An antibody Fv against a bacterial DUF4326 domain-containing protein

Our starting design is an antibody Fv that sits across the arginine-rich loops of a bacterial DUF4326 domain-containing protein. Every structure and every effect on binding here comes from computation, and none is measured. Residues are numbered sequentially along each chain.

The target: MTKPKVLRRGGIGVPRDAIYVGRPTKWGNPYVIGRDGTRKAVIQKYRLWLEGNEDLLAALPDLRGKTLTCWCAPRACHADILLEKANA

The starting design: VH: EVQLVESGGGLVQPGGSLRLSCAASGFTSTVYWDNWVRQAPGKGLEWVGEIRNINGTYTTHYAESVKGRFTISRDDSKNSLYLQMNSLKTEDTAVYYCARRQFLSVPSSSLERNSDPWGQGTTVTVSS VL: DIVMTQTPLSLSVTPGQPASISCKSSQSDEDSDITGDLNWVLQKPGQSPQRLIYELSKRFSGVPDRFSGSGSGTDFTLKISRVEAEDVGVYYCMQYYRVMTFGQGTKLEIK

The predicted pose of the binder on its target:
């Protein structure tokens, strides 16, 4: 495994050990584009929500070094925040 | 086992009011989006509105056809969802369902099978 | 808001034969990943709606493998490989992206 990345769920080349981080998993973004702002604003809201969530922060090591998948890739989404935080 | 049970339906005159309840049980996650959905006789499913809680802030959204007349609220101490319906019209006649989107699992949960349960429905009839 | 359009609105099928239901989403002014939130719901006669398919193609527990969902972009399909008498009812496509939005429904009947 070279560098961990975010891939679209069900896409070509997704490793078997990839972790889905979309809804309804605990990693999903509770904020919705449109209702809670633009795509960029929703991702920033997710960052703050994640940083304030002790249980999720404690679980971040489970994502370390893993490919993350969601339906939003390759567009920017909350999975980019998870990738950053888990591998920092 | 997760479960939603609606109650409070009945017969009411146009212009009247009615309050529906939805009792929730068996849920372990704290991040839910609760919805009311209705089905008029012989018609399809129609979304009525939602309530959600993120970081202790409740927000609601309503279908245009009910905005200003219907209010959704939640009492987490009773695991209950409510729909207050005011200024009722004959076109509000329907079976009303509550539906809970288990938006996020608890951090340690692996149960996904009943993430979006529906209740059995309660009937509202608006008639003179 | 996103509009979900189903075709056909009514379908009559001989038992044992396949059935196919189309669902198309409008191209709304927002950039949504509706594919990941695309669901199918069945309402059998006299019953409340029940879940069939979530995440485009995943079957809920207890749903027979003769039901399959597929699609991409704005075009989605529910297929029943061999229709049985218990499959009668109204099928709805539904998405959760912004709000619960339903197609008009497709009534499946047995010839």
């Amino acid at each position: 495994m070279t560098k961990p990345k975010v891939l679209r769920r069900g896409g070509i080349g997704v490793p078997r050990d990839a972790i889905y981080v979309g809804r309804p998993t605990k990693w999903g973004n509770p904020y919705v584009i449109g209702r809670d702002g633009t795509r960029k604003a929703v991702i920033q809201k997710y960052r703050l929500w994640l940083e304030g969530n002790e249980d999720l922060l404690a679980a971040l090591p489970d994502l370390r070094g893993k490919t993350l998948t969601c339906w939003c890739a390759p567009r920017a989404c909350h999975a980019d925040i998870l990738l950053e935080k888990a591998n920092a | 086992e997760v479960q939603l049970v609606e109650s409070g339906g009945g017969l009411v005159q146009p212009g009247g009011s009615l309050r529906l309840s939805c009792a929730a049980s068996g849920f372990t996650s704290t991040v839910y989006w609760d919805n009311w959905v209705r089905q008029a006789p012989g018609k399809g499913l129609e979304w009525v509105g939602e309530i959600r809680n993120i970081n202790g802030t409740y927000t609601t959204h309503y279908a245009e056809s009910v905005k200003g007349r219907f209010t959704i609220s939640r009492d987490d101490s009773k695991n209950s969802l409510y729909l207050q319906m005011n200024s009722l019209k004959t076109e509000d006649t329907a079976v009303y369902y509550c539906a809970r989107r288990q938006f996020l699992s608890v951090p340690s949960s692996s149960l996904e099978r009943n993430s979006d349960p529906w209740g059995q429905g309660t009937t509202v009839t608006v008639s003179s | 808001d996103i509009v979900m359009t189903q075709t056909p609105l009514s379908l009559s099928v001989t038992p044992g034969q396949p059935a196919s239901i189309s669902c198309k989403s409008s191209q709304s002014d927002e950039d949504s990943d509706i594919t990941g939130d695309l669901n199918w719901v069945l309402q059998k006669p006299g019953q409340s709606p029940q879940r069939l398919i979530y995440e485009l193609s995943k079957r809920f527990s207890g749903v027979p493998d003769r039901f399959s969902g597929s699609g991409s972009g704005t075009d989605f399909t529910l297929k029943i490989s061999r229709v049985e008498a218990e499959d009668v009812g109204v099928y709805y496509c539904m998405q959760y992206y912004r709000v619960m939005t339903f197609g008009q429904g497709t009534k499946l009947e047995i010839k």

Heavy-chain E50 and R52 form salt bridges with target R35 and D36, while CDR-H3 lies against the stretch from R23 to P30. The light chain touches target W71 and offers aspartates to R23, R39 and R75. We compare each variant with the parent, the best design so far.

We begin with heavy-chain L104F+S110D and light-chain K58T. The leucine rests on target G28 and P30, the serine has no stable partner, and the lysine sits near the like-charged R9. Predicted binding is about unchanged, so the parent stays. The phenylalanine moves to target K26 and heavy-chain S105 loses its hydrogen bonds to P24, perhaps offsetting any relief from charge repulsion.

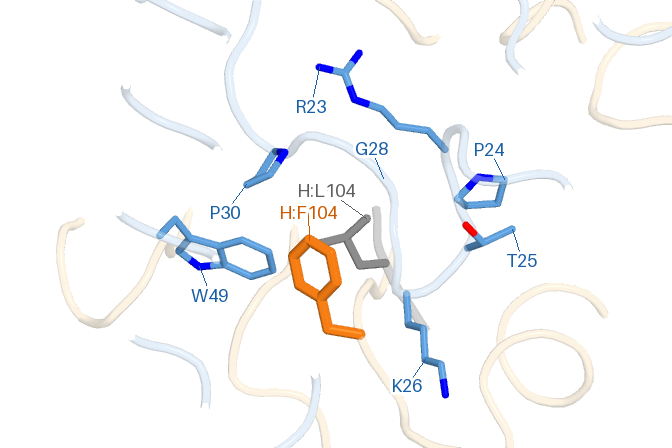
Heavy-chain L104F near target K26, G28 and P30, with the old side chain gray, the new one orange and the target blue. Throughout, dashed lines are the polar contacts of just the one model drawn; only those that persist from model to model count as bonds in the text.

Next come heavy-chain S105L and light-chain E55D+Y97V. The serine hydrogen-bonds to the backbone of target P24, and the other two graze R23. This variant ranks far lower. It cannot be placed reliably, and we cannot single out one mutation as the cause.

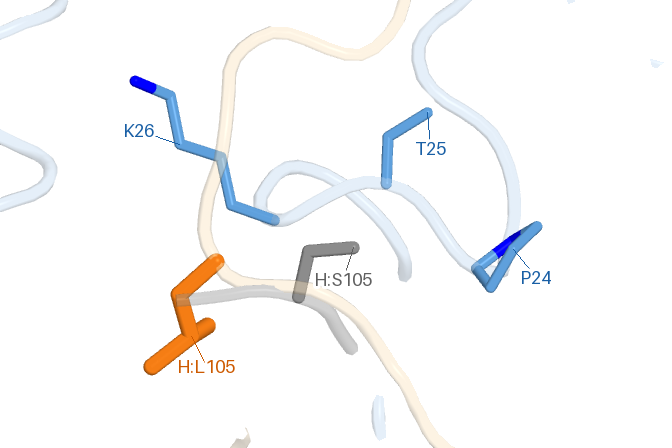
Heavy-chain S105L laid onto the parent's pose, beside target P24, T25 and K26.

Heavy-chain N55V changes a CDR-H2 asparagine lying against target W49. Predicted binding is much weaker, with no dependable pose. Perhaps the loop needs a turn that asparagine allows and branched valine resists.

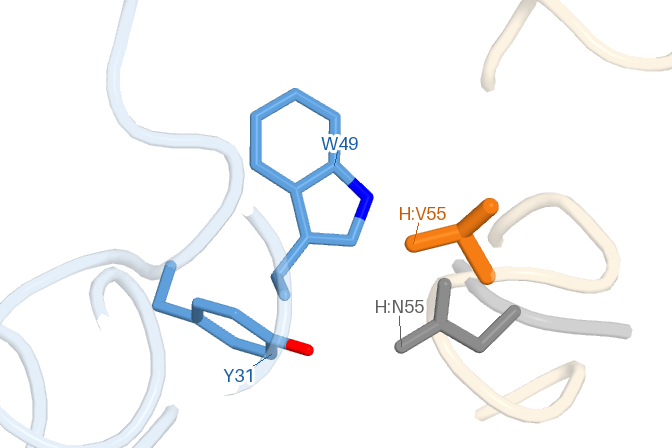
Heavy-chain N55V beside target Y31 and W49.

In CDR-H1, heavy-chain W33Y replaces a tryptophan that leans on target V32. The variant ranks higher and becomes the parent. Tyrosine contacts target P30 and hydrogen-bonds to its backbone. That polar anchor plausibly outweighs the loss of the salt bridge between light-chain D31 and target R39.

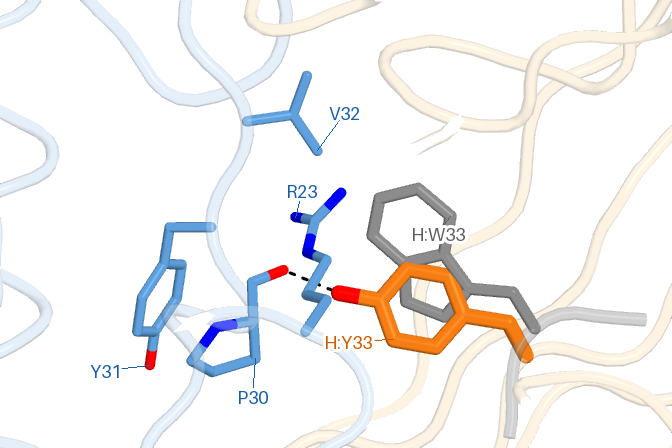
Heavy-chain W33Y among target R23, P30, Y31 and V32.

Now take light-chain E55M in CDR-L2, where the glutamate pairs with target R9 and touches Y20 and W71. It scores level with the parent and is set aside. Methionine contacts target Y20 and P24, and heavy-chain P107 gains a backbone hydrogen bond to K26, which may compensate for the missing salt bridge.

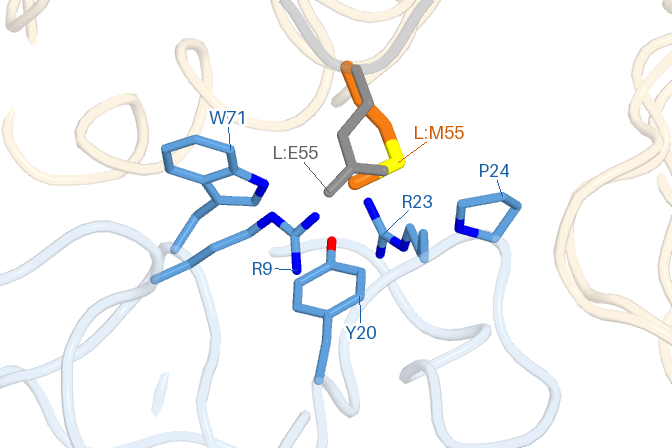
Light-chain E55M with target R9, Y20, P24 and W71.

Heavy-chain R52Y removes a CDR-H2 arginine that bridges to target D36 but also lies near the positive R35. The calculation disfavors it, and the pose becomes uncertain. The salt bridge seems to be worth more than the repulsion costs.

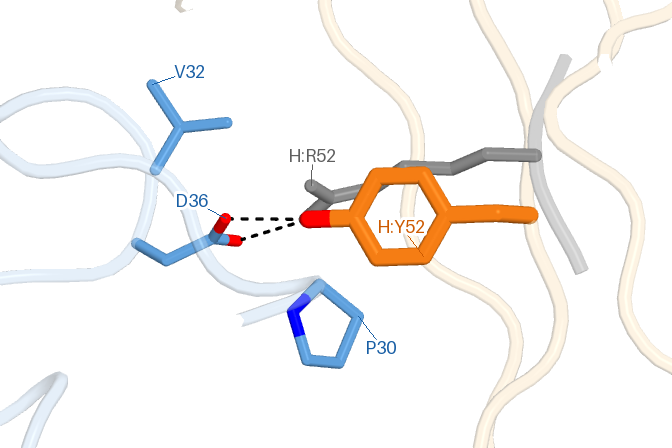
Heavy-chain R52Y near target P30, V32 and D36.

Light-chain V99W enlarges a CDR-L3 valine that only brushes target R35. The ranking hardly moves, and we keep the parent. The tryptophan and heavy-chain R52 now press against R35 while heavy-chain H61 stops doing so, apparently an even trade.

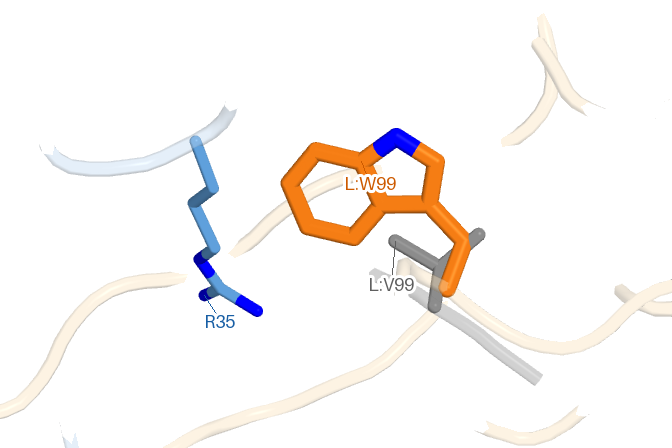
Light-chain V99W beside target R35.

Consider heavy-chain S105Y+N114Q with light-chain Y97F. In this parent the serine skims target K26, the asparagine rests on P24, and the tyrosine contacts V32 and makes a backbone hydrogen bond to R23. The combination scores below the parent. Heavy-chain Y105 engages target P24, but the glutamine lets go and light-chain F97 scarcely reaches V32. The losses may outweigh the gain, though no single mutation can be blamed.

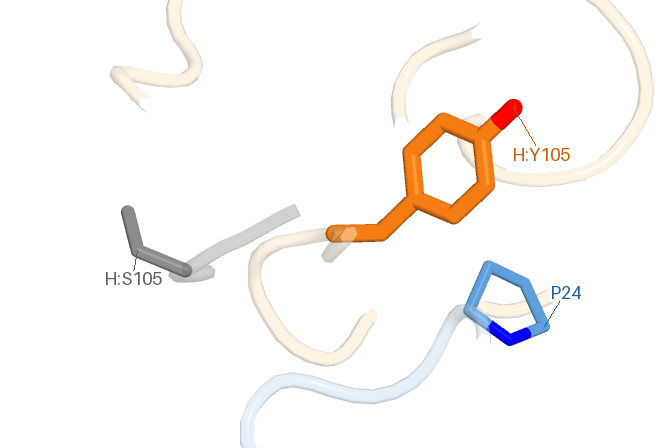
Heavy-chain S105Y at target P24, with the parent laid onto the new pose.

Light-chain V99Y returns to the valine at the edge of target R35. This mutation is predicted to strengthen binding, and we carry it forward. Tyrosine lies against R35, and light-chain D31 regains its salt bridge to target R39. Since tryptophan also reaches R35, the benefit probably depends on tyrosine's smaller ring or its hydroxyl.

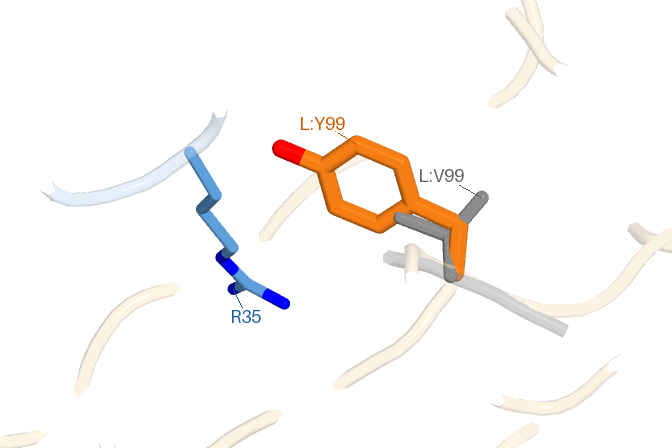
Light-chain V99Y beside target R35.

Heavy-chain R52E comes with light-chain E30D+R98E. The heavy-chain arginine pairs with target D36, the glutamate grazes R39, and the light-chain arginine runs along V32 through R35. The variant scores far below the parent and has no trustworthy pose. Placing a negative charge by target D36 is a plausible cause, but the other mutations may contribute.

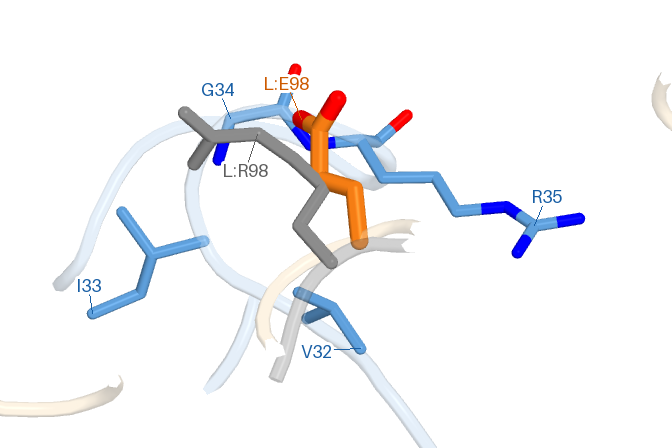
Light-chain R98E laid onto the parent's pose, along target V32, I33, G34 and R35.

Heavy-chain N114Y alters a CDR-H3 residue now in only glancing contact with target P24. The calculation favors it, making it the parent. The tyrosine has no consistent target contact, so the effect may be indirect: heavy-chain Y33 gains a hydrogen bond to target R23, and heavy-chain L104 takes over from its neighbor S105 in bonding to the P24 backbone.

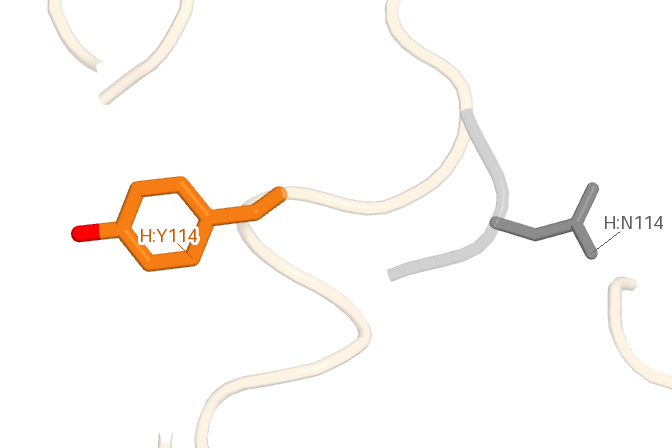
Heavy-chain N114Y, with the parent laid onto the new pose.

Now we combine heavy-chain V106G with light-chain D29Y+Y96S. The valine has no regular partner, the aspartate bridges to target R8, and the tyrosine brushes R23. Predicted binding is stronger, and all three are carried forward. Light-chain Y29 settles on target I33 and G34, while heavy-chain L111 and Y114 reach Y20 and P24, respectively. Broader packing may explain the gain, but the credit belongs to the set.

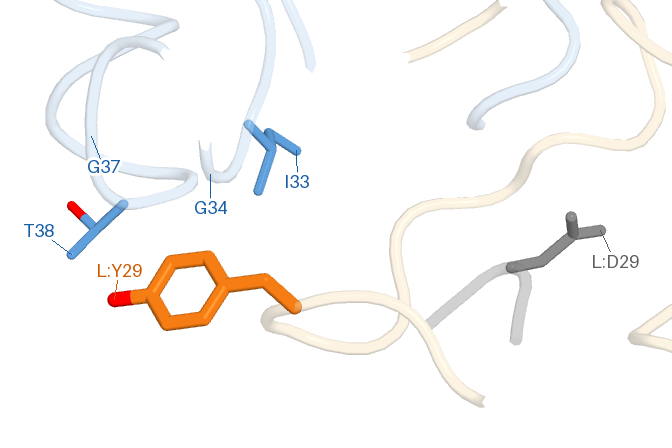
Light-chain D29Y near target I33, G34 and T38, with the parent laid onto the new pose.

Heavy-chain F103L trims a CDR-H3 ring that covers target R23, P24, G28 and P30. It ranks about even, leaving the parent in place. Leucine keeps the R23 and P24 contacts, suggesting that a smaller hydrophobic side chain suffices.

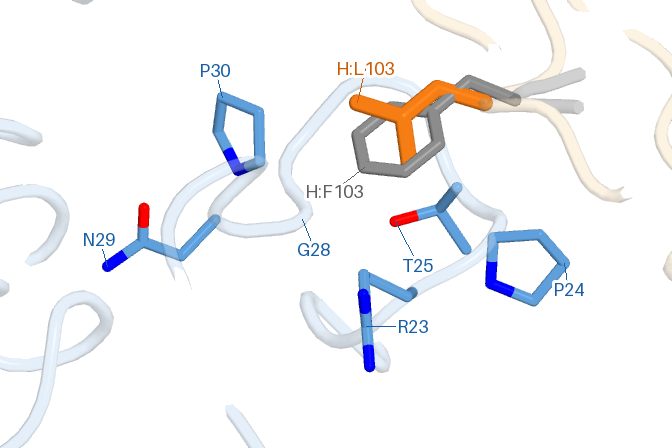
Heavy-chain F103L with target R23, P24, G28 and P30.

Light-chain Y29K replaces the CDR-L1 tyrosine on target I33 and G34. The calculation shows no real preference, so tyrosine stays. Lysine makes no lasting contact, which suggests that the ring's packing is dispensable.

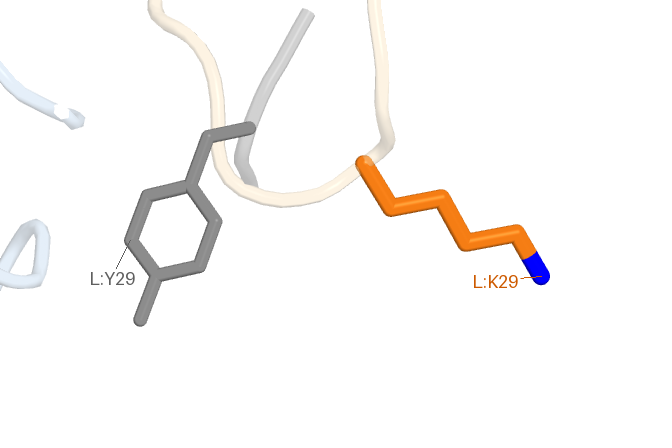
Light-chain Y29K, with the parent laid onto the new pose.

In the same loop, light-chain T35L changes a threonine that rests against target W71. It is predicted to weaken binding greatly. Leucine still touches W71, but light-chain Y29 and E30 lose contacts with target G34, T38 and the R39 backbone. The larger side chain may displace the loop.

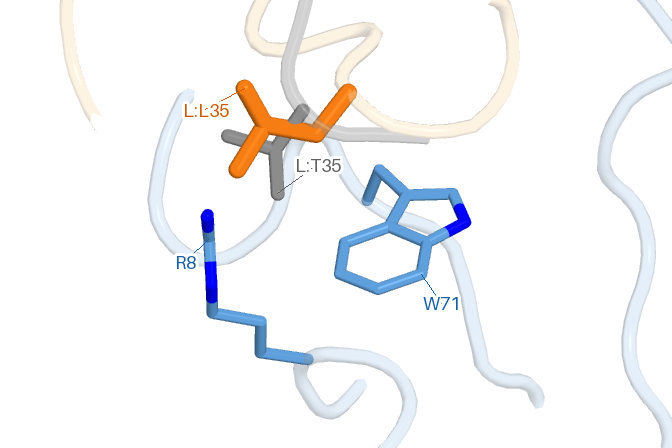
Light-chain T35L beside target R8 and W71.

Light-chain D33Q neutralizes the aspartate paired with target R8. This variant ranks lower. Glutamine merely grazes target C72, and CDR-H3 loses some packing against Y20 and P24. The missing salt bridge is the likeliest reason.

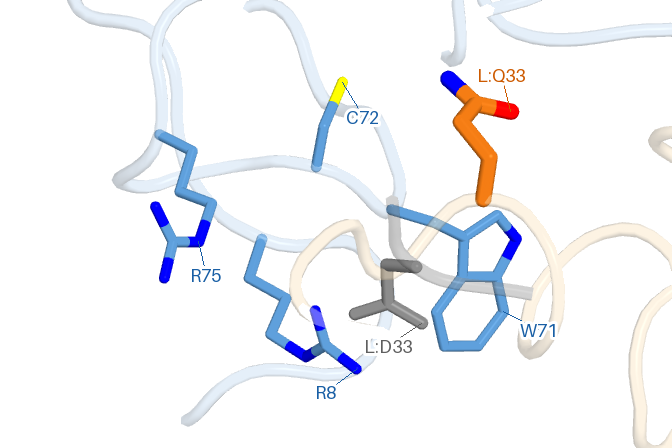
Light-chain D33Q among target R8, W71, C72 and R75.

Light-chain L56I swaps a CDR-L2 leucine on target W71 for its isomer. Predicted binding is weaker. Isoleucine fails to hold that contact, and light-chain Y29 and E30 lose packing too. Branching nearer the backbone may fit this spot poorly.

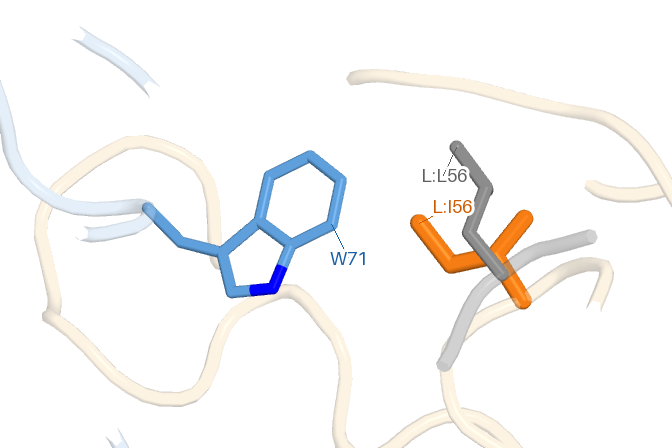
Light-chain L56I beside target W71.

The best design overall carries heavy-chain W33Y+V106G+N114Y and light-chain D29Y+Y96S+V99Y. It ranks far above the start, and its interface is predicted with confidence.

Its sequence: VH: EVQLVESGGGLVQPGGSLRLSCAASGFTSTVYYDNWVRQAPGKGLEWVGEIRNINGTYTTHYAESVKGRFTISRDDSKNSLYLQMNSLKTEDTAVYYCARRQFLSGPSSSLERYSDPWGQGTTVTVSS VL: DIVMTQTPLSLSVTPGQPASISCKSSQSYEDSDITGDLNWVLQKPGQSPQRLIYELSKRFSGVPDRFSGSGSGTDFTLKISRVEAEDVGVYYCMQSYRYMTFGQGTKLEIK

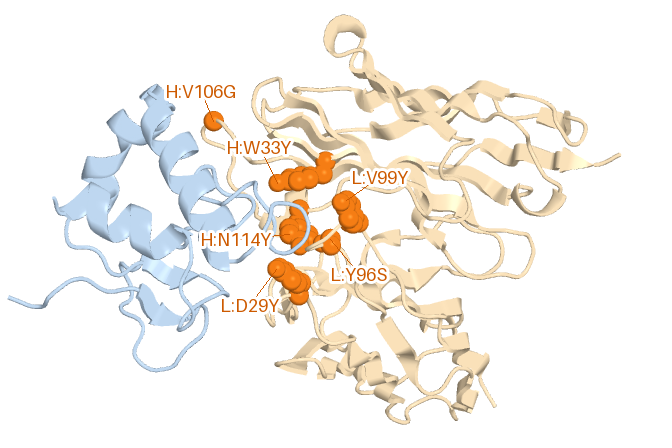
The final complex, with the target pale blue, the binder pale orange and side chains that differ from the start as orange spheres.

So what does this target want? The predictions favor charge partners for its loops, especially arginine at heavy-chain 52 for target D36 and aspartate at light-chain 33 for target R8. They favor tyrosine at heavy-chain 33, bonding to target P30 and R23, at light-chain 99, against R35, and at heavy-chain 114, near P24. Heavy-chain 103 covers target R23 and P24 and accepts either phenylalanine or leucine. Around target W71 shape appears to matter closely, with threonine preferred at light-chain 35 and leucine at light-chain 56.

The predictions argue against removing those two salt bridges, putting valine in place of heavy-chain N55 beside target W49, or assuming that a modest swap next to W71 is harmless. Extra contact alone is a poor guide, since a larger ring can touch the target more without improving predicted binding.